Edits to a minibinder against a heavy-metal-associated domain-containing protein

An arginine near the target's C terminus stood out in the binding site, lying on a strand that paired with the binder and facing a cluster of binder glutamates. The target was a heavy-metal-associated domain-containing protein from Pseudomonadota, and the binder had 80 residues. All structures and outcomes were computed rather than measured, and real binding may differ.

Target sequence: MRAFVCAAGFLLAIHGPPANACGHCVEDKIAAVYDHVIVTKAQAQGHPVAFFAIDGEIVQDETTRRAIETMVRSTNGVDQDSVRVSLELASISFSFDPKRARIAAVVNALGTRLSSKNLRLLELKILDHALPLKAVRTSPS

Starting binder sequence: GRRYRIELPYLEIRPYKDEDGNDMTVAAFNAYVTDLDTGEYLQIKGRFERYGDEYEFKPYNLSEEAREFIDEVREMIEEQ

The two are predicted to dock like this:
């Protein structure tokens, strides 16, 4: 699953001044679309949650976000209320019903729709359960 | 004072070298801040980058009301 590479593109002899070399790492892309309420609900239903990066040039506007969201939501097997999209981090998440569709079929159908826009999906992670809370803090009284 | 709860359901801390070879730590996170009187919540999504002794916050998206919680989220992450 892990490629060598953060989403920085070419490594060769290209660069002058440094940019934020890892601003679009796998972890950032997942964090941007992780919704704990959705993952918890999906777990209760026995539905996995899939996380994908979107590869390609994405227009950064609300019309594009809604178009991508609608494509994902309308794909057979995807839980309609589960879709989260980050254009900035180029990532999506959704839960799906494995009894309605295998993840490979979901990816194939969604990938076909996205290819007309020169976009591709790259799998990041599939969760079968909610992640445990890493930390909790309550304000002082 | 305000009553609230901060939860970190997603946190990944990873050592990294930047383009110049300097050590950097990246903590990518998603945090929920819940107002305990109203039940309303907001999310904070982003990453901290540490060079040397201090984390620097880099948001993906940030509401103005979320800004007041950033230092406390940083402290929670530093405790991990």
């Amino acid at each position: 699953m892990r490629a060598f590479v953060c989403a920085a593109g070419f490594l060769l002899a290209i660069h002058g001044p440094p940019a934020n070399a890892c601003g679009h790492c796998v972890e950032d892309k997942i964090a941007a679309v992780y919704d704990h309420v959705i993952v918890t609900k999906a777990q209760a239903q026995g539905h996995p949650v899939a996380f994908f990066a979107i590869d390609g040039e994405i227009v950064q506007d609300e019309t594009t976000r809604r178009a991508i969201e609608t494509m994902v939501r309308s794909t057979n097997g995807v839980d309609q209320d589960s879709v989260r999209v980050s254009l900035e981090l180029a990532s999506i998440s959704f839960s799906f019903d494995p009894k309605r569709a295998r993840i490979a079929a979901v990816v194939n159908a969604l990938g076909t729709r996205l290819s007309s826009k020169n976009l591709r999906l790259l799998e990041l992670k599939i969760l079968d359960h909610a992640l445990p809370l890493k930390a909790v803090r309550t304000s002082p009284s | 004072g305000r009553r609230y709860r901060i939860e970190l359901p997603y946190l990944e801390i990873r050592p990294y070298k930047d383009e110049d070879g300097n050590d950097m730590t990246v903590a990518a996170f998603n945090a929920y801040v819940t107002d305990l009187d109203t039940g309303e919540y907001l999310q904070i999504k982003g990453r901290f980058e540490r060079y040397g002794d201090e984390y620097e916050f880099k948001p993906y998206n940030l509401s103005e009301e979320a800004r007041e919680f950033i230092d406390e989220v940083r402290e929670m992450i530093e405790e991990q």

That arginine, R137, met the binder's helix, while the binder's first strand ran alongside target K134 to S139. The remaining binder strands covered the target's E27 to H36 region. Each candidate was made from, and compared with, the best design so far, called the reference. Edits always name binder positions.

(1) E19F and Q43N were evaluated together, and this binder was predicted to bind about as strongly as the reference. Loop residue E19 had no stable target contact, whereas F19 rested on target P18. On the fourth strand, Q43 had grazed target Y34 and D35, which the shorter asparagine did not reach. Binder Y32 also lost hold of target D35 and H36, so gains and losses may have cancelled. Neither edit was kept.

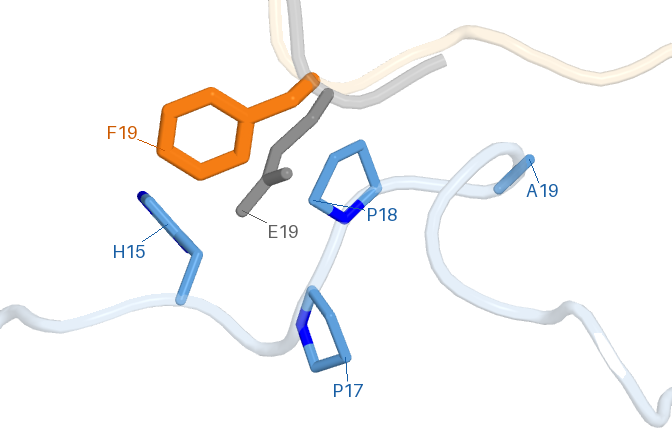
E19F near target H15, P17, P18 and A19, with the old side chain gray, the new one orange and target residues blue. The close-ups each come from a single predicted structure, whose polar contacts are dashed; the description keeps to bonds found in a majority of the models.

(2) The Y10F variant engaged the target about as strongly as the reference in the model. On the second strand, Y10 lay against target I30, A31, Y34 and L131 and hydrogen-bonded to the E27 backbone. Phenylalanine gave up that bond but retained the packing, suggesting that the ring mattered more than the hydroxyl. Tyrosine stayed.

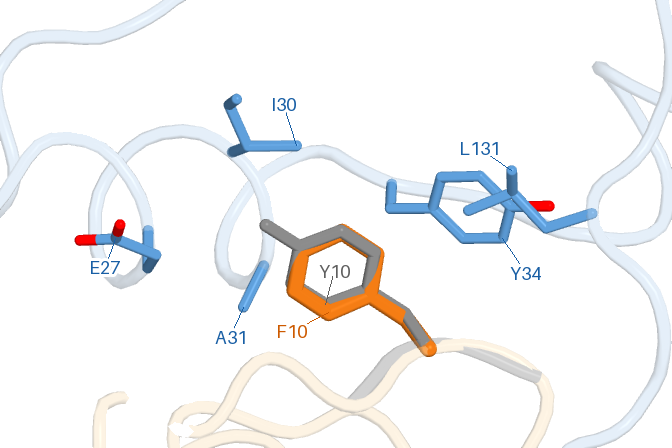
Y10F with target E27, I30, A31, Y34 and L131.

(3) For E19F alone, the predicted consequence for complex formation was a gain. Neither side chain held a stable target contact here, and binder Y16 lost its contact with target A21, so the contacts did not explain the result. Comparison with candidate 1 suggested that Q43N had offset the benefit. This design became the reference.

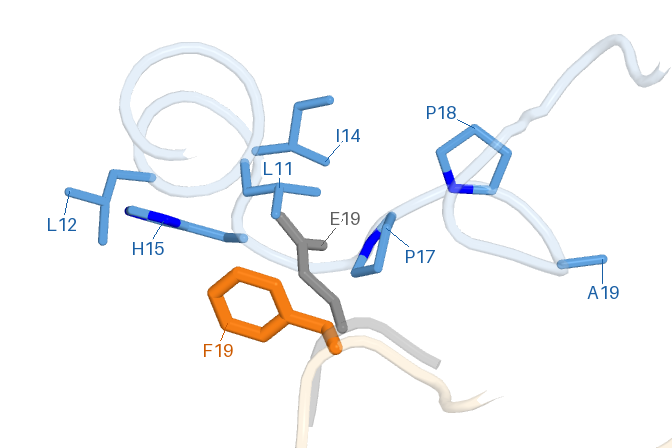
E19F near target I14, H15, P17, P18 and A19.

(4) Given Y10W and A28I, the model expected diminished binding. Tryptophan retained target I30, A31 and L131 but exchanged Y34 for K125. On the third strand, isoleucine touched target E27 and D28, as alanine had. Either larger side chain might have fitted poorly, and their effects could not be separated. Both were discarded.

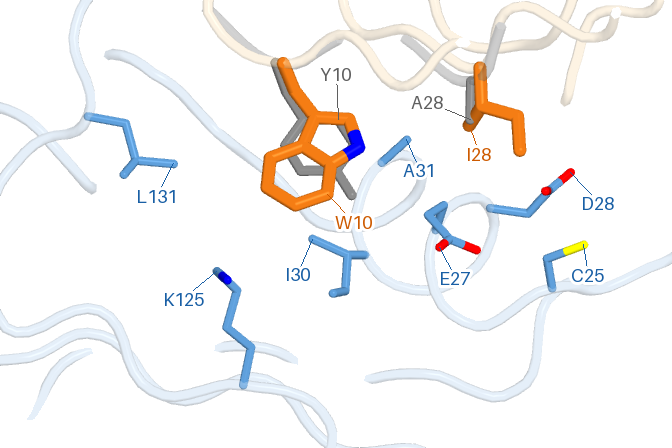
Y10W and A28I with target E27, D28, I30, A31, K125 and L131.

(5) Evaluation of R5Y gave a binder predicted to bind far more weakly than the reference. On the first strand, R5 had lain against target V136, whereas tyrosine touched T138. Binder E7 also lost V136, and binder E72 lost its salt bridge to target R137. The rigid ring may have disturbed the fit along the paired strands, and it was not kept.

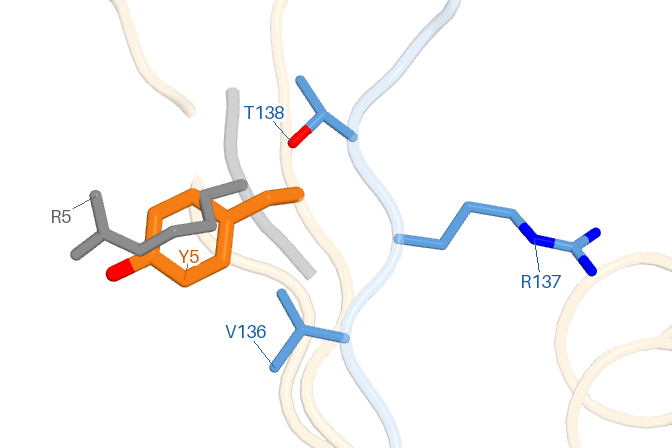
R5Y with target V136, R137 and T138.

(6) The E75W variant was predicted to engage the target less strongly than the reference did. Helix residue E75 had formed a salt bridge with target R137. Tryptophan made no lasting contact, and the bridge from binder E79 disappeared too. A bulky ring seemed a poor replacement for a polar partner of the arginine, and E75 remained.

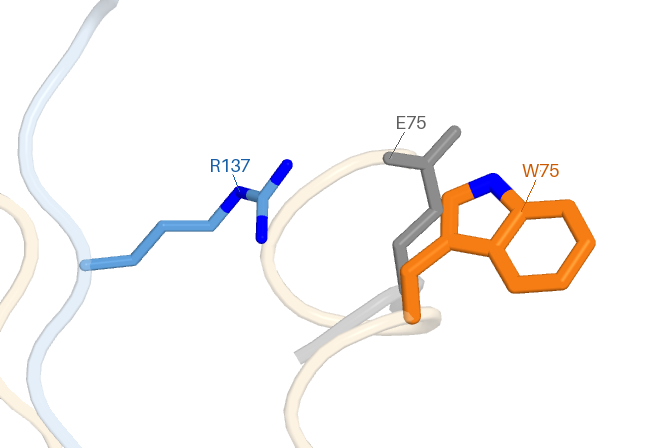
E75W with target R137.

(7) P9K brought a predicted loss in complex formation. In the loop between the first two strands, P9 had nestled against target Y34, H36 and L133, and lysine retained only H36 and L133. Proline's compact ring and restricted backbone probably suited this turn better than a flexible, charged chain. The edit was dropped.

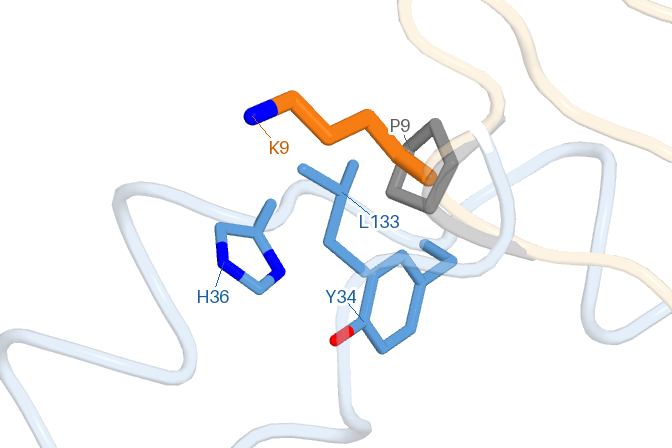
P9K with target Y34, H36 and L133.

(8) With L8E, the expected binding was greatly diminished. On the first strand, L8 had made backbone hydrogen bonds with target K134 and A135 and packed against A135. The glutamate variant could not be placed on the target with confidence, so its contacts were unknown. A charge at this nonpolar contact may have destabilized the strand pairing or the binder's fold. Leucine stayed.

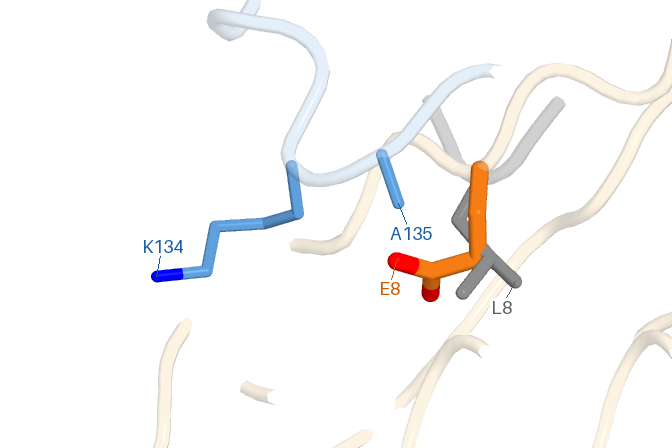
L8E with target K134 and A135.

(9) E72D was evaluated, and this binder was predicted to bind more weakly than the reference. Both acids at this helix position packed against target R137 and formed a salt bridge with it, so the contacts offered no explanation. Aspartate's shorter reach or lower helix propensity might have been responsible, and it was not adopted.

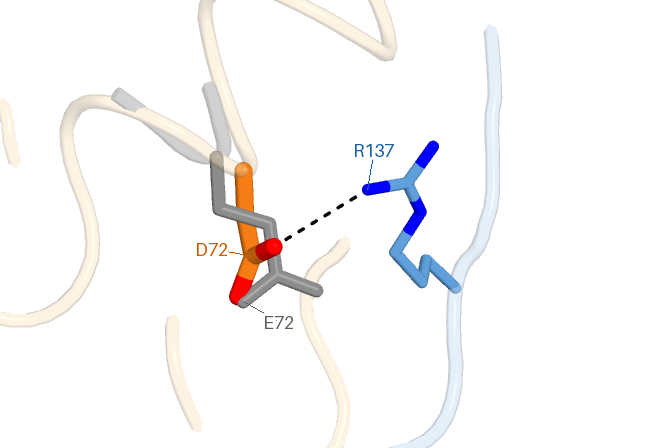
E72D with target R137.

(10) The variant carrying Y10H and F19E engaged the target far less strongly in the prediction. No reliable arrangement of the complex emerged. Because F19E merely restored the original residue, this candidate differed from the starting design, which did form an interface, only by Y10H. The smaller, more polar histidine therefore probably failed to replace tyrosine against target I30, A31, Y34 and L131. Both edits were discarded.

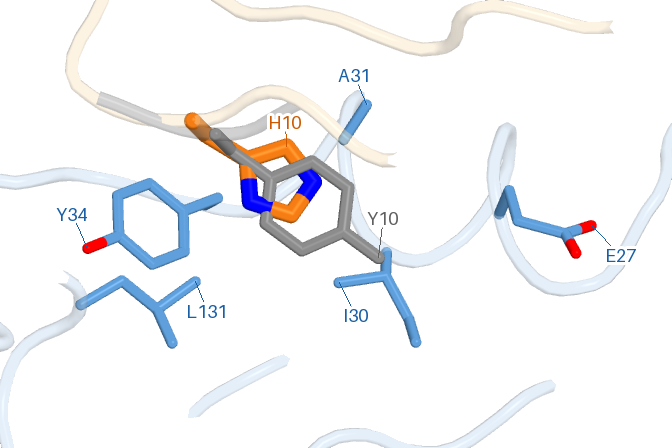
Y10H with target E27, I30, A31, Y34 and L131.

(11) Y16H made no appreciable difference to predicted complex formation. On the second strand, Y16 had touched target C22 and C25, while histidine touched only C25. The tyrosine ring's contact with C22 thus appeared to contribute little. The reference was unchanged.

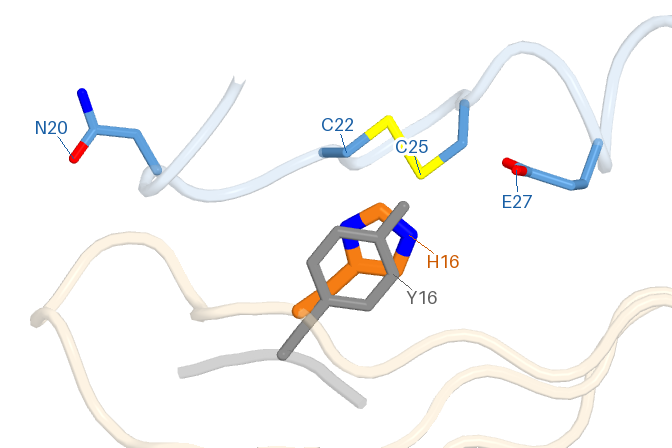
Y16H with target N20, C22, C25 and E27.

(12) Given A28S and M76E, the model expected weaker binding. Serine retained target E27 and D28 and added a hydrogen bond to D28. Helix residue M76 had covered target A135, V136 and R137, whereas glutamate lost V136 and formed a salt bridge with R137. Binder Y60 also left target A31. The new polar bonds may not have repaid the lost nonpolar packing, although neither edit was isolated. Neither was kept.

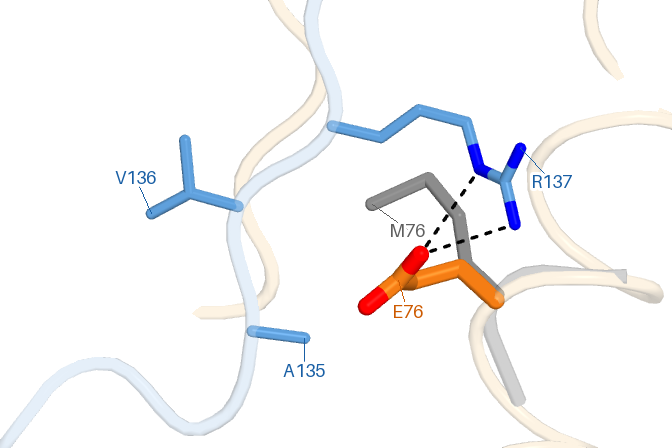
M76E with target A135, V136 and R137.

(13) On evaluation, the E75Q binder was predicted to bind about as strongly as the reference. A hydrogen bond replaced the salt bridge to target R137. Taken with E75W, this suggested that position 75 needed a polar partner for the arginine but not necessarily a charge. Glutamate was retained.

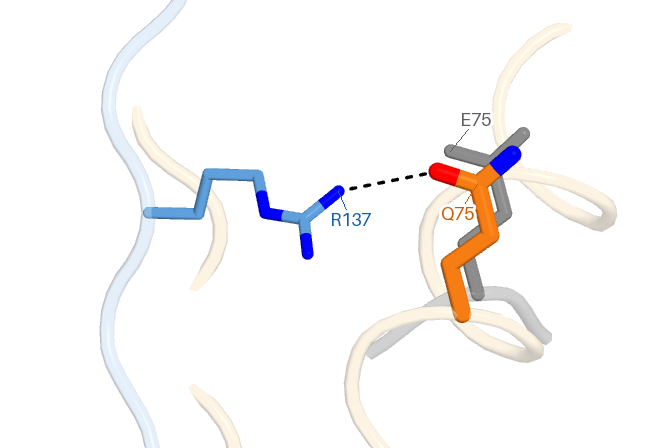
E75Q with target R137.

(14) The variant with E40K and Y41Q was predicted to engage the target more strongly than the reference did. Neither fourth-strand position had a stable target contact before or after. Elsewhere, binder Y16 gained contact with target A19, and binder K17 formed a backbone hydrogen bond with target A21. Any benefit was presumably indirect, perhaps through charge or folding, and could not be assigned to one edit. Both were carried forward.

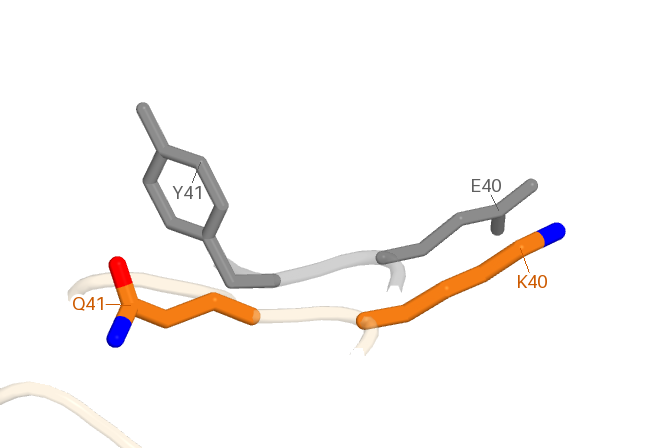
E40K and Y41Q, with no target residue close enough to be drawn.

(15) The computed consequence of Y16R for complex formation was a gain. Y16 had touched target A19, C22 and C25 and hydrogen-bonded to E27. Arginine retained both cysteine contacts and formed a salt bridge with E27, while binder K17 and F19 gained packing on target N20 and C22, respectively. Binder Y10 and R14 lost their polar bonds to E27, and K17 its backbone bond to A21. A long cationic side chain plausibly suited a site that combined cysteines with an acid. This design became the reference.

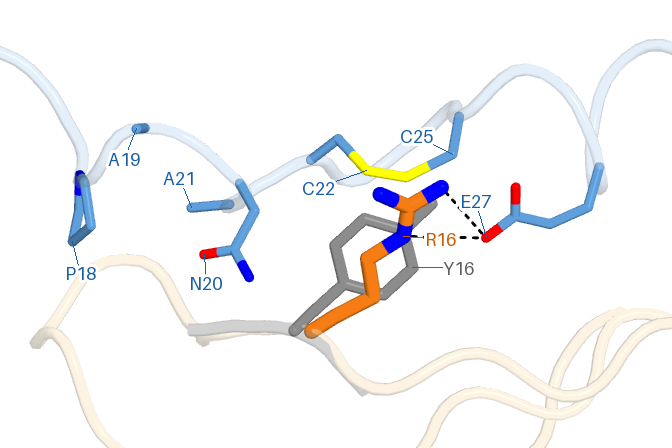
Y16R with target A19, N20, C22, C25 and E27.

(16) With Y10F and K45Y, the model expected greatly diminished binding. F10 preserved the tyrosine's packing. On the fourth strand, Y45 still touched target A32 but lacked lysine's hydrogen bond to its backbone. Binder K17, F19 and Y60 lost contact with target N20, C22 and A31, respectively. Y10F had been neutral in an earlier background, so K45Y or the combination may have been responsible. Both were discarded.

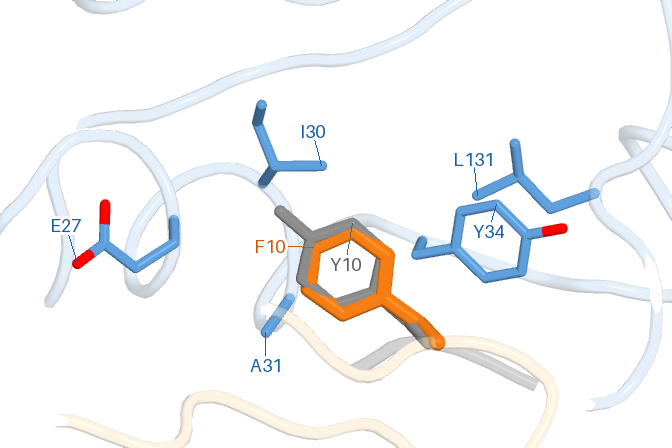
Y10F with target E27, I30, A31, Y34 and L131.

(17) Y32L and K45Y were evaluated together, and this binder was predicted to bind about as strongly as the reference. On the third strand, Y32 had only brushed target Y34, D35 and H36, whereas leucine packed against H36. Y45 again lacked the backbone bond but lay against target A31 as well as A32, and binder Y10 regained its bond to the E27 backbone. K45Y was thus tolerated here, so its effect seemed to depend on the accompanying edit. Neither edit was kept.

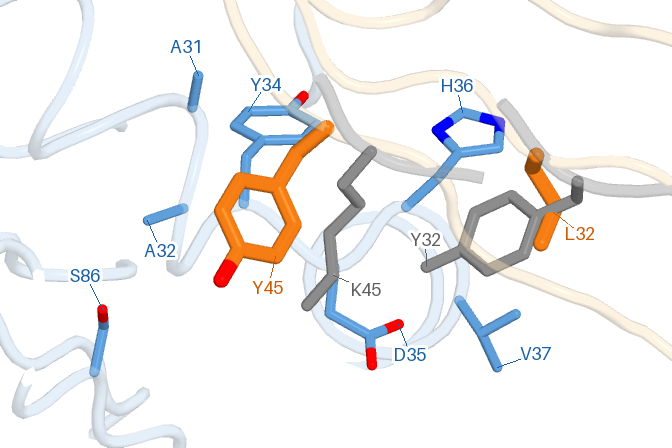
Y32L and K45Y with target A31, A32, Y34, D35 and H36.

The best design overall was candidate 15, which carried Y16R, E19F, E40K and Y41Q and was predicted to bind far better than the starting design.

Final binder sequence: GRRYRIELPYLEIRPRKDFDGNDMTVAAFNAYVTDLDTGKQLQIKGRFERYGDEYEFKPYNLSEEAREFIDEVREMIEEQ

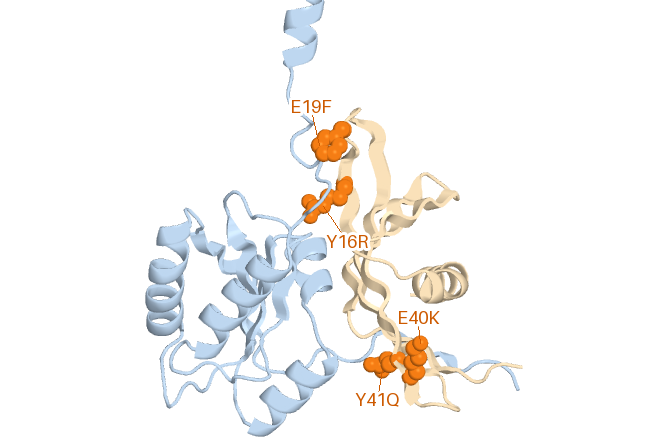
The final complex, with the target pale blue, the binder pale orange and side chains that differ from the start as orange spheres.

The predictions favored a binder strand paired with target K134 to S139, with arginine at binder position 5, leucine at 8 and proline at 9. Target R137 was best served by glutamate at 72 and glutamate or glutamine at 75, alongside the retained M76 and E79. The patch of target I30, A31, Y34 and L131 suited tyrosine at 10, with phenylalanine tolerated in one background.

Around target C22 and E27, the predictions favored arginine at binder position 16 and phenylalanine at 19, while the K40 and Q41 pair helped without direct contact. Binder N30, K45, R47 and Y60 supplied hydrogen bonds and packing around target D28 to Y34, although none was edited alone. The predictions argued against a charge at 8 or 9, histidine at 10, the bulky rings tried at 5 and 75, and a shorter acid at 72. They also disfavored the pairs Y10W with A28I, A28S with M76E, and Y10F with K45Y.